The target is a bacterial exonuclease domain-containing protein, possibly just one domain of it.

Target sequence: MRQIVLDTETTGLEADQGHRIIEIGCLELKDRRQTGHNFWHYLNPDREIDAGAIAVHGLTNEFLADKPRFSMLAKELWDYLAGA

Starting nanobody, numbered sequentially along the chain: QVQLVESGGGPVEAGGSLRLSCAASGRTSSIRVMAWFRQAPGKEREFLSVLNLYTDTTSIADSVKGRFTMSRDPAKITVYLQMNGLKPEDTAVYYCAAAEGTLSLLRQYDGAYDDWGQGTQVTVSS

Structure prediction before any mutation:
Amino acid sequence: MRQIVLDTETTGLEADQGHRIIEIGCLELKDRRQTGHNFWHYLNPDREIDAGAIAVHGLTNEFLADKPRFSMLAKELWDYLAGA
Amino acid sequence: QVQLVESGGGPVEAGGSLRLSCAASGRTSSIRVMAWFRQAPGKEREFLSVLNLYTDTTSIADSVKGRFTMSRDPAKITVYLQMNGLKPEDTAVYYCAAAEGTLSLLRQYDGAYDDWGQGTQVTVSS
Repeated sequence: MRQIVLDTETTGLEADQGHRIIEIGCLELKDRRQTGHNFWHYLNPDREIDAGAIAVHGLTNEFLADKPRFSMLAKELWDYLAGA
Repeated sequence: QVQLVESGGGPVEAGGSLRLSCAASGRTSSIRVMAWFRQAPGKEREFLSVLNLYTDTTSIADSVKGRFTMSRDPAKITVYLQMNGLKPEDTAVYYCAAAEGTLSLLRQYDGAYDDWGQGTQVTVSS
């Protein structure tokens, strides 16, 4: 059975503040064993990151400025998940 | 390429202490987290601790909490594992790992790490 363990990091935690994903990671498991076929990317959120969030993860707008936007990776992510 | 070299392992009596070191070299600018794992003979690799190099925050596995502490050298890409109150059950090869990704829920999985050291043997006699 194929399972995906997924985690994300965001620009902040308040639900109604328009926060965006800045890191997404997926690990694939088959029969509860890691396959090594992962999907893991940083993203340019195209907005400011809350100072409190930076204190937790260390990711800054400067570091993320040259990373793809989510829209550029959405199909690739969907294709990766569909293999599930 | 990133190269990770562990040191500080060896034989130790039960109740004793060891400090492991892991030095990173090569293309280290992308490393954001470093971690310690161990593997006893016939067992799967076990997560021990991870440190975020940018925030200096650490997480440690419940199985070693209170006995093991992870830290880093502020001047270079080197991390340490201080191991106190060692037990025969701690006998294993201890591995250092490094990764660019910071995601906390995934860091316990060894597949979440890009680079690995060769390991250093710790043998705890009773």

All structures and binding effects here are predictions; none were measured.

Estimate whether the nanobody swaps T55→L + L103→H improve, impair, or maintain binding. They likely impair it severely. In CDR2, T55 rests against target H57, while L103 in CDR3 nestles among target strand residues D7, T8, E9, E23, I24, G25 and W40. The variant cannot be placed reliably. Polar histidine may suit that niche poorly, though either swap could be responsible.

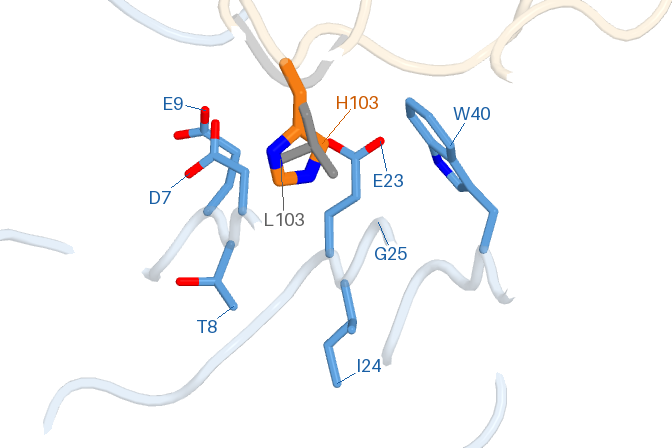
L103→H near target D7, E23 and W40, with the old side chain gray, the new one orange and the target blue. In every panel, a dashed line is a polar contact in that particular model; the text goes by what most predictions agree on, which may be fewer bonds.

What would you expect N52→S + A112→Y to do to binding strength? Probably weaken it. The shorter serine loses CDR2's hydrogen bond to the backbone of target H57. In CDR3, A112 lay against target W40, whereas tyrosine only grazes E23 and L27. The starting design remains the incumbent.

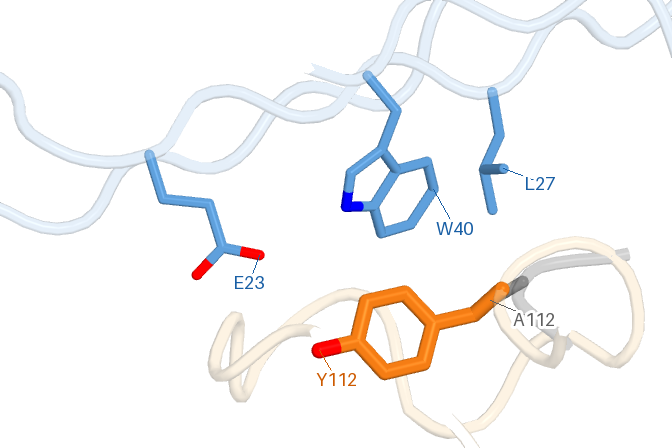
A112→Y near target E23, L27 and W40.

Does L106→F + G111→A, both in CDR3, improve binding? No, it is predicted to make binding worse. Phenylalanine keeps leucine's contacts with target V5, D7, G25 and L27 but trades W40 for C26. Alanine preserves the backbone hydrogen bonds to target Q34 and N38. Binder Y109 loses target V5, hinting that added bulk disturbs the loop.

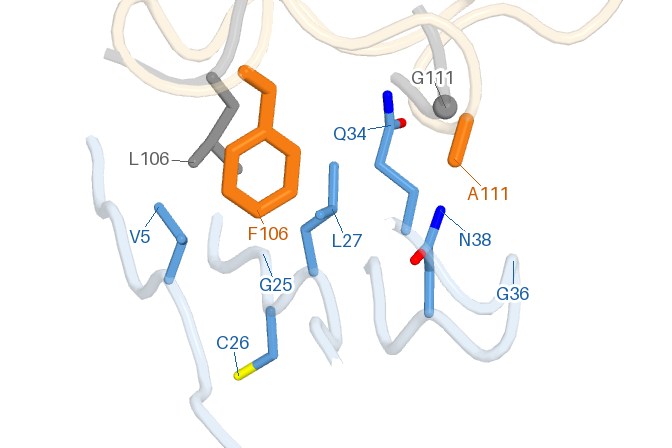
L106→F + G111→A near target V5, L27, Q34 and N38.

Say what N52→H + L106→N + Y109→L does to the interaction. It is predicted to loosen it drastically, leaving no dependable pose. Binder L106 and Y109 both cover target V5 and L27, so a polar asparagine and a smaller leucine plausibly leave that greasy patch poorly covered. The CDR2 swap may also contribute.

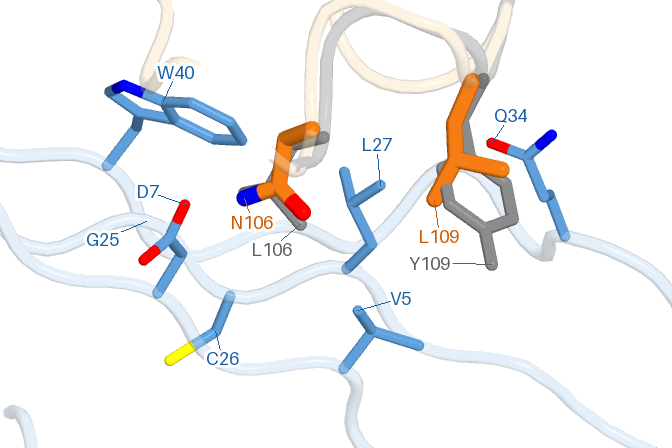
L106→N + Y109→L near target V5, L27, Q34 and W40.

Would R32→Y + S104→R + L105→R bind less well than the incumbent? Yes, less well, in the prediction. R105 gains a salt bridge to target D7, and both CDR3 positions keep their backbone bonds to it. But tyrosine in CDR1 loses R32's hold on the target's G58–L59 loop, and binder N52 and T55 let go of target H57. Those losses may outweigh the new charge pair.

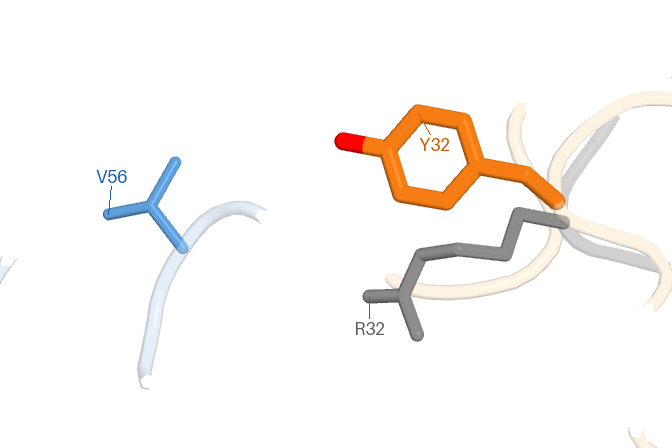
R32→Y near target V56, with the old binder laid onto the new pose.

Estimate whether S104→R + L105→Y improves, impairs, or maintains binding. It likely improves it, and this variant becomes the incumbent. R104 now reaches a salt bridge with target E9 and leans on helix residue V56, beyond serine's range. Y105 keeps leucine's packing and backbone bond with target D7. Arginine's charge and length seem to suit this acidic spot, although the previous variant shows they are no guarantee.

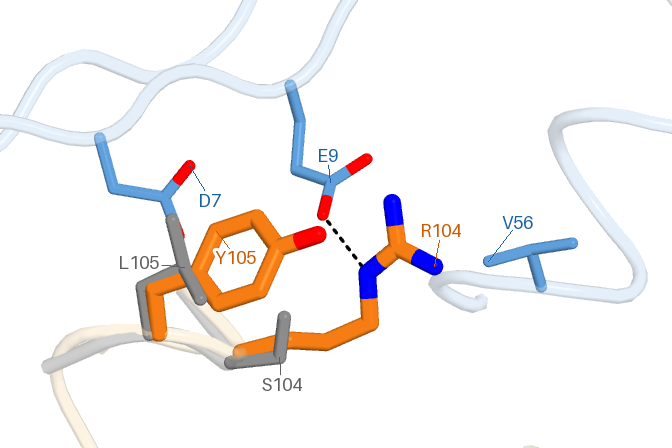
S104→R + L105→Y near target D7, E9 and V56.

What would you expect the CDR3 swaps A99→S + E100→P + D110→L to do to binding? Probably strengthen it, so all three carry forward. Position 99 makes no lasting contact either way. Proline keeps the backbone bond to target Y42 without glutamate's packing, and L110 bonds to target Q34 through its backbone in place of aspartate's side chain. The contacts hardly explain the gain; a stiffer loop or less negative charge near an acidic surface might.

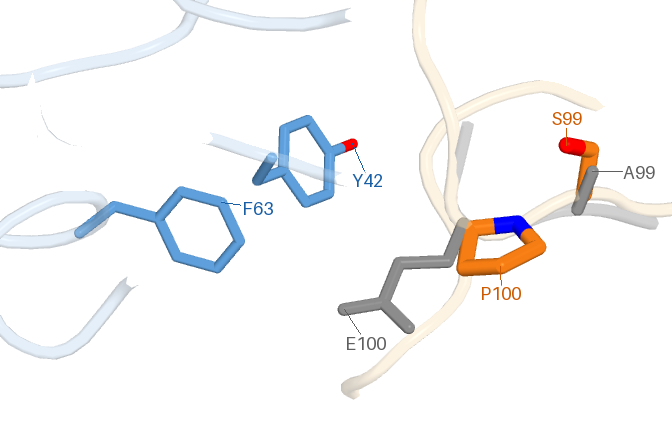
A99→S + E100→P near target Y42 and F63.

Does Y54→L + L103→W improve binding? No, the predicted binding is worse. In CDR2, leucine settles against target G58, which tyrosine only brushed. Tryptophan, perhaps too large for leucine's niche, leaves target D7, T8, E9, E23 and I24 and lies along G25, C26, L27 and W40. Binder L106 loses G25 and W40, and R32 its hydrogen bond.

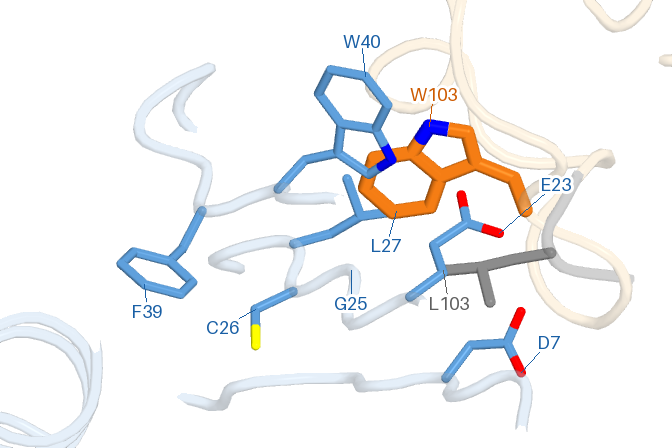
L103→W near target D7, E23, G25, L27 and W40.

Say what N52→H + P100→D does to the interaction. It is expected to loosen it sharply. Histidine still bonds to the backbone of target H57, and aspartate keeps the backbone bond to target Y42, so the contacts do not explain the drop. Losing proline's rigidity or restoring an acid could matter, as could histidine's bulk.

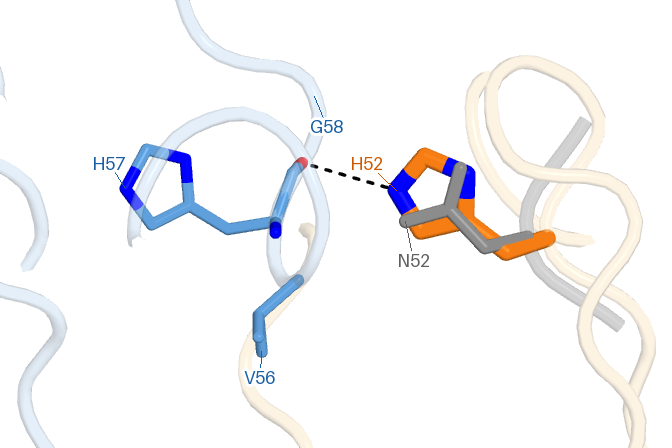
N52→H near target V56, H57 and G58.

Would T102→A + G111→E + A112→Q bind less well than the incumbent? Yes, far less well by prediction, with no credible pose. T102 in CDR3 bonds to target E23 through both backbone and hydroxyl, and alanine lacks the hydroxyl. The other swaps put long polar side chains where small residues meet target Q34, N38 and W40. Any of these could be costly.

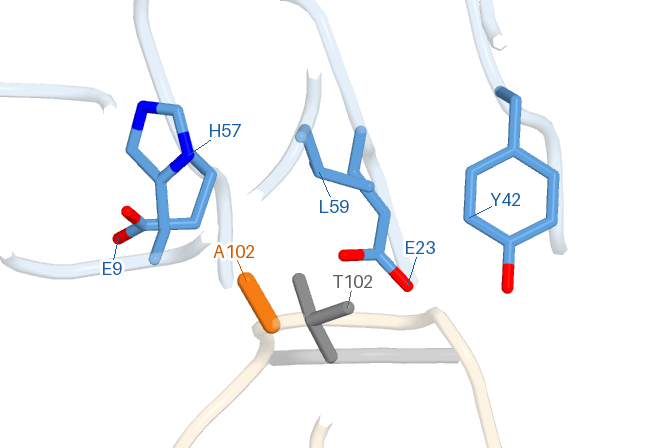
T102→A near target E9, E23 and L59.

Estimate whether S99→A + P100→E + R104→S improves, impairs, or maintains binding. It likely impairs it greatly. These reversions restore glutamate's packing against target Y42, but serine gives up E9 and V56 and scarcely reaches D7. Binder Y105 and L110, both still present, do not sustain the earlier gains by themselves.

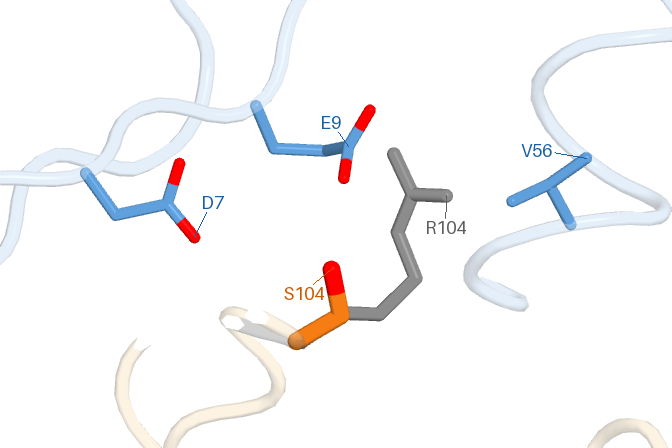
R104→S near target D7, E9 and V56.

What would you expect R32→F + L110→P to do to binding? Probably weaken it. Phenylalanine lies against target G58, L59 and F63 but cannot form arginine's hydrogen bond to the G58 backbone. Proline, which has no backbone NH, loses the bond to target Q34. Binder R104's backbone bond to target D7 also disappears.

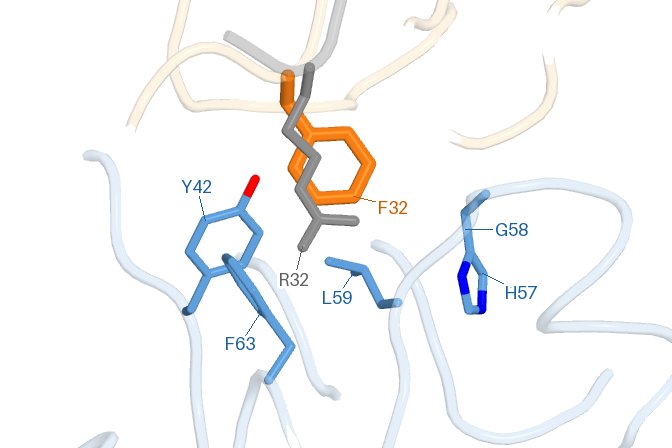
R32→F near target G58, L59 and F63.

Does N52→S + P100→G + T102→V improve binding? No, it is predicted to be much worse. Serine again loses target H57, and glycine keeps the Y42 bond but probably makes the loop floppier. Valine matches threonine's shape and touches target E9, H57 and L59, yet has no hydroxyl for E23. Binder R104 also loses its salt bridge, and new contacts from binder Y54 to the target helix do not compensate.

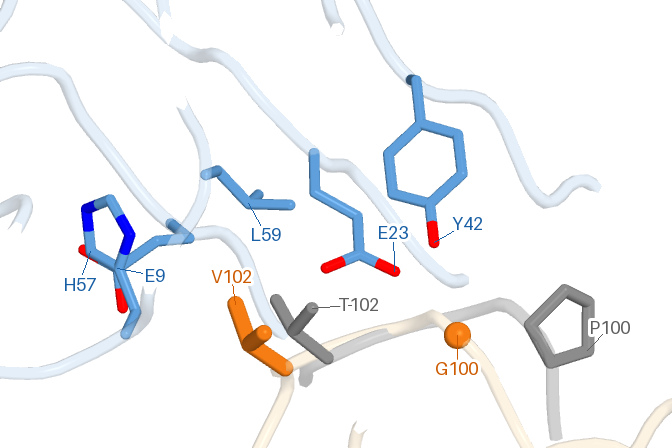
P100→G + T102→V near target E9, E23, Y42, H57 and L59.

Say what R32→W + L106→H does to the interaction. It loosens the modelled interaction greatly. Tryptophan, like phenylalanine, covers target G58, L59 and F63 without the hydrogen bond. Histidine keeps leucine's neighbors and even bonds to the backbone of target V5, but burying a polar ring there may cost more than that bond returns.

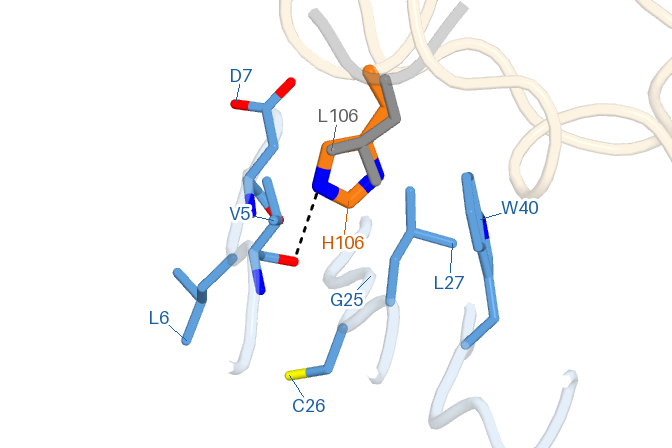
L106→H near target V5, D7, G25, L27 and W40.

Would T102→Y + R104→H + G111→Q bind less well than the incumbent? Yes, it is expected to bind far less well, and no trustworthy pose emerges. Tyrosine may crowd target E23, shorter and mostly neutral histidine is a poor partner for E9, and glutamine adds bulk by Q34. Their effects cannot be separated.

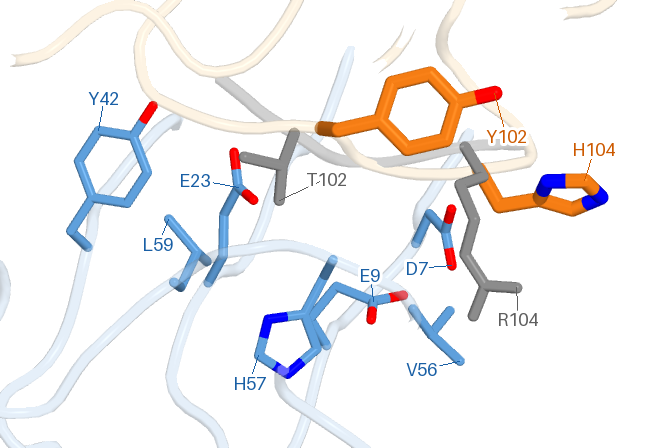
T102→Y + R104→H near target D7, E9, E23 and V56.

Estimate whether R104→L + Y105→F improves, impairs, or maintains binding. It likely impairs it. Phenylalanine preserves tyrosine's contacts with target D7 and adds V5. Leucine loses the E9 salt bridge, the V56 contact and the D7 backbone bond, making position 104 the more plausible cause.

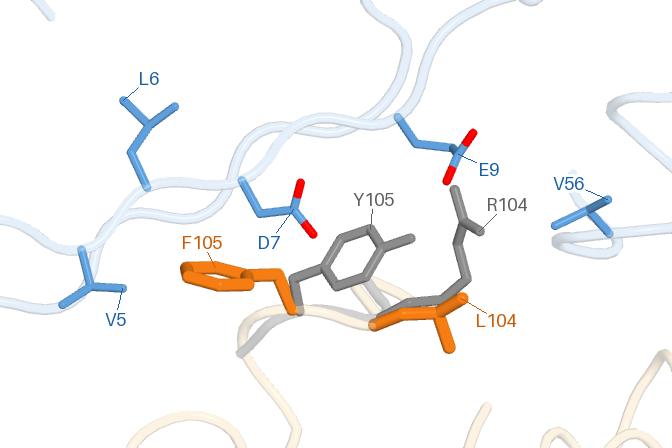
R104→L + Y105→F near target V5, D7, E9 and V56.

What would you expect L110→E + A112→F to do to binding? Probably strengthen it, and both swaps are kept. Glutamate only skims target Q34, and phenylalanine leaves W40 to brush E23 and L27, as tyrosine did in a weaker variant. Elsewhere, binder P100 gains target W40, Y105 gains V5 and R32 regains L59, while L103 loses E9, I24 and G25. The swapped residues' own contacts do not explain the gain; the loop may simply settle better.

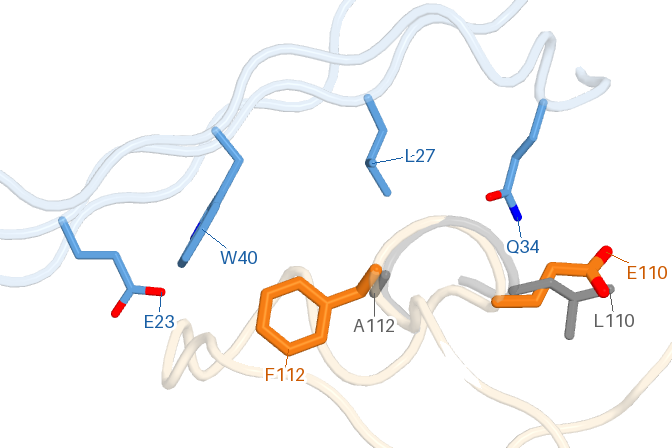
L110→E + A112→F near target E23, L27, Q34 and W40.

That variant is the best overall and is predicted to bind far better than the start. It carries A99→S + E100→P + S104→R + L105→Y + D110→E + A112→F.

Final sequence: QVQLVESGGGPVEAGGSLRLSCAASGRTSSIRVMAWFRQAPGKEREFLSVLNLYTDTTSIADSVKGRFTMSRDPAKITVYLQMNGLKPEDTAVYYCAASPGTLRYLRQYEGFYDDWGQGTQVTVSS

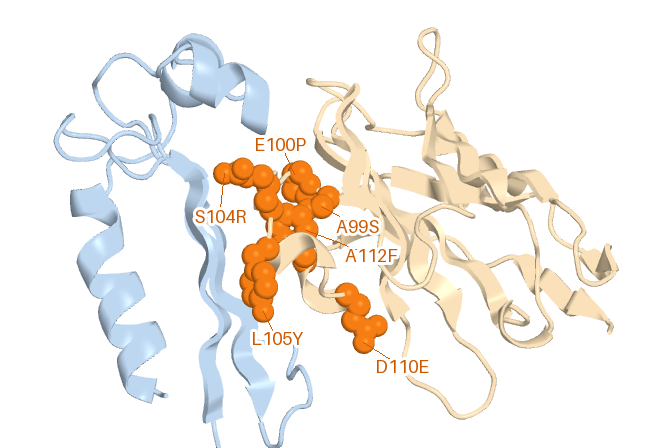
The final complex, with the target pale blue, the binder pale orange and side chains that differ from the start as orange spheres.

The predictions favor a CDR3 that lies along the target's strands, with backbone hydrogen bonds to D7, E23 and Y42 and to loop residues Q34 and N38. On the binder, they favor proline at 100, threonine's hydroxyl at 102 for target E23, and arginine at 104 for target E9. Leucines at 103 and 106, with tyrosines at 105 and 109, cover the strand surface around target V5, D7 and L27, and 111 stays glycine. Outside CDR3, R32 and N52 bond to the target backbone at G58 and H57, with T55 resting alongside.

The predictions disfavor aromatics at 32, polar or bulkier residues at 103 and 106, and loss of the 102 hydroxyl or the 104 arginine. Extra contacts alone are an unreliable guide, and because swaps always came in groups, each preference remains an inference.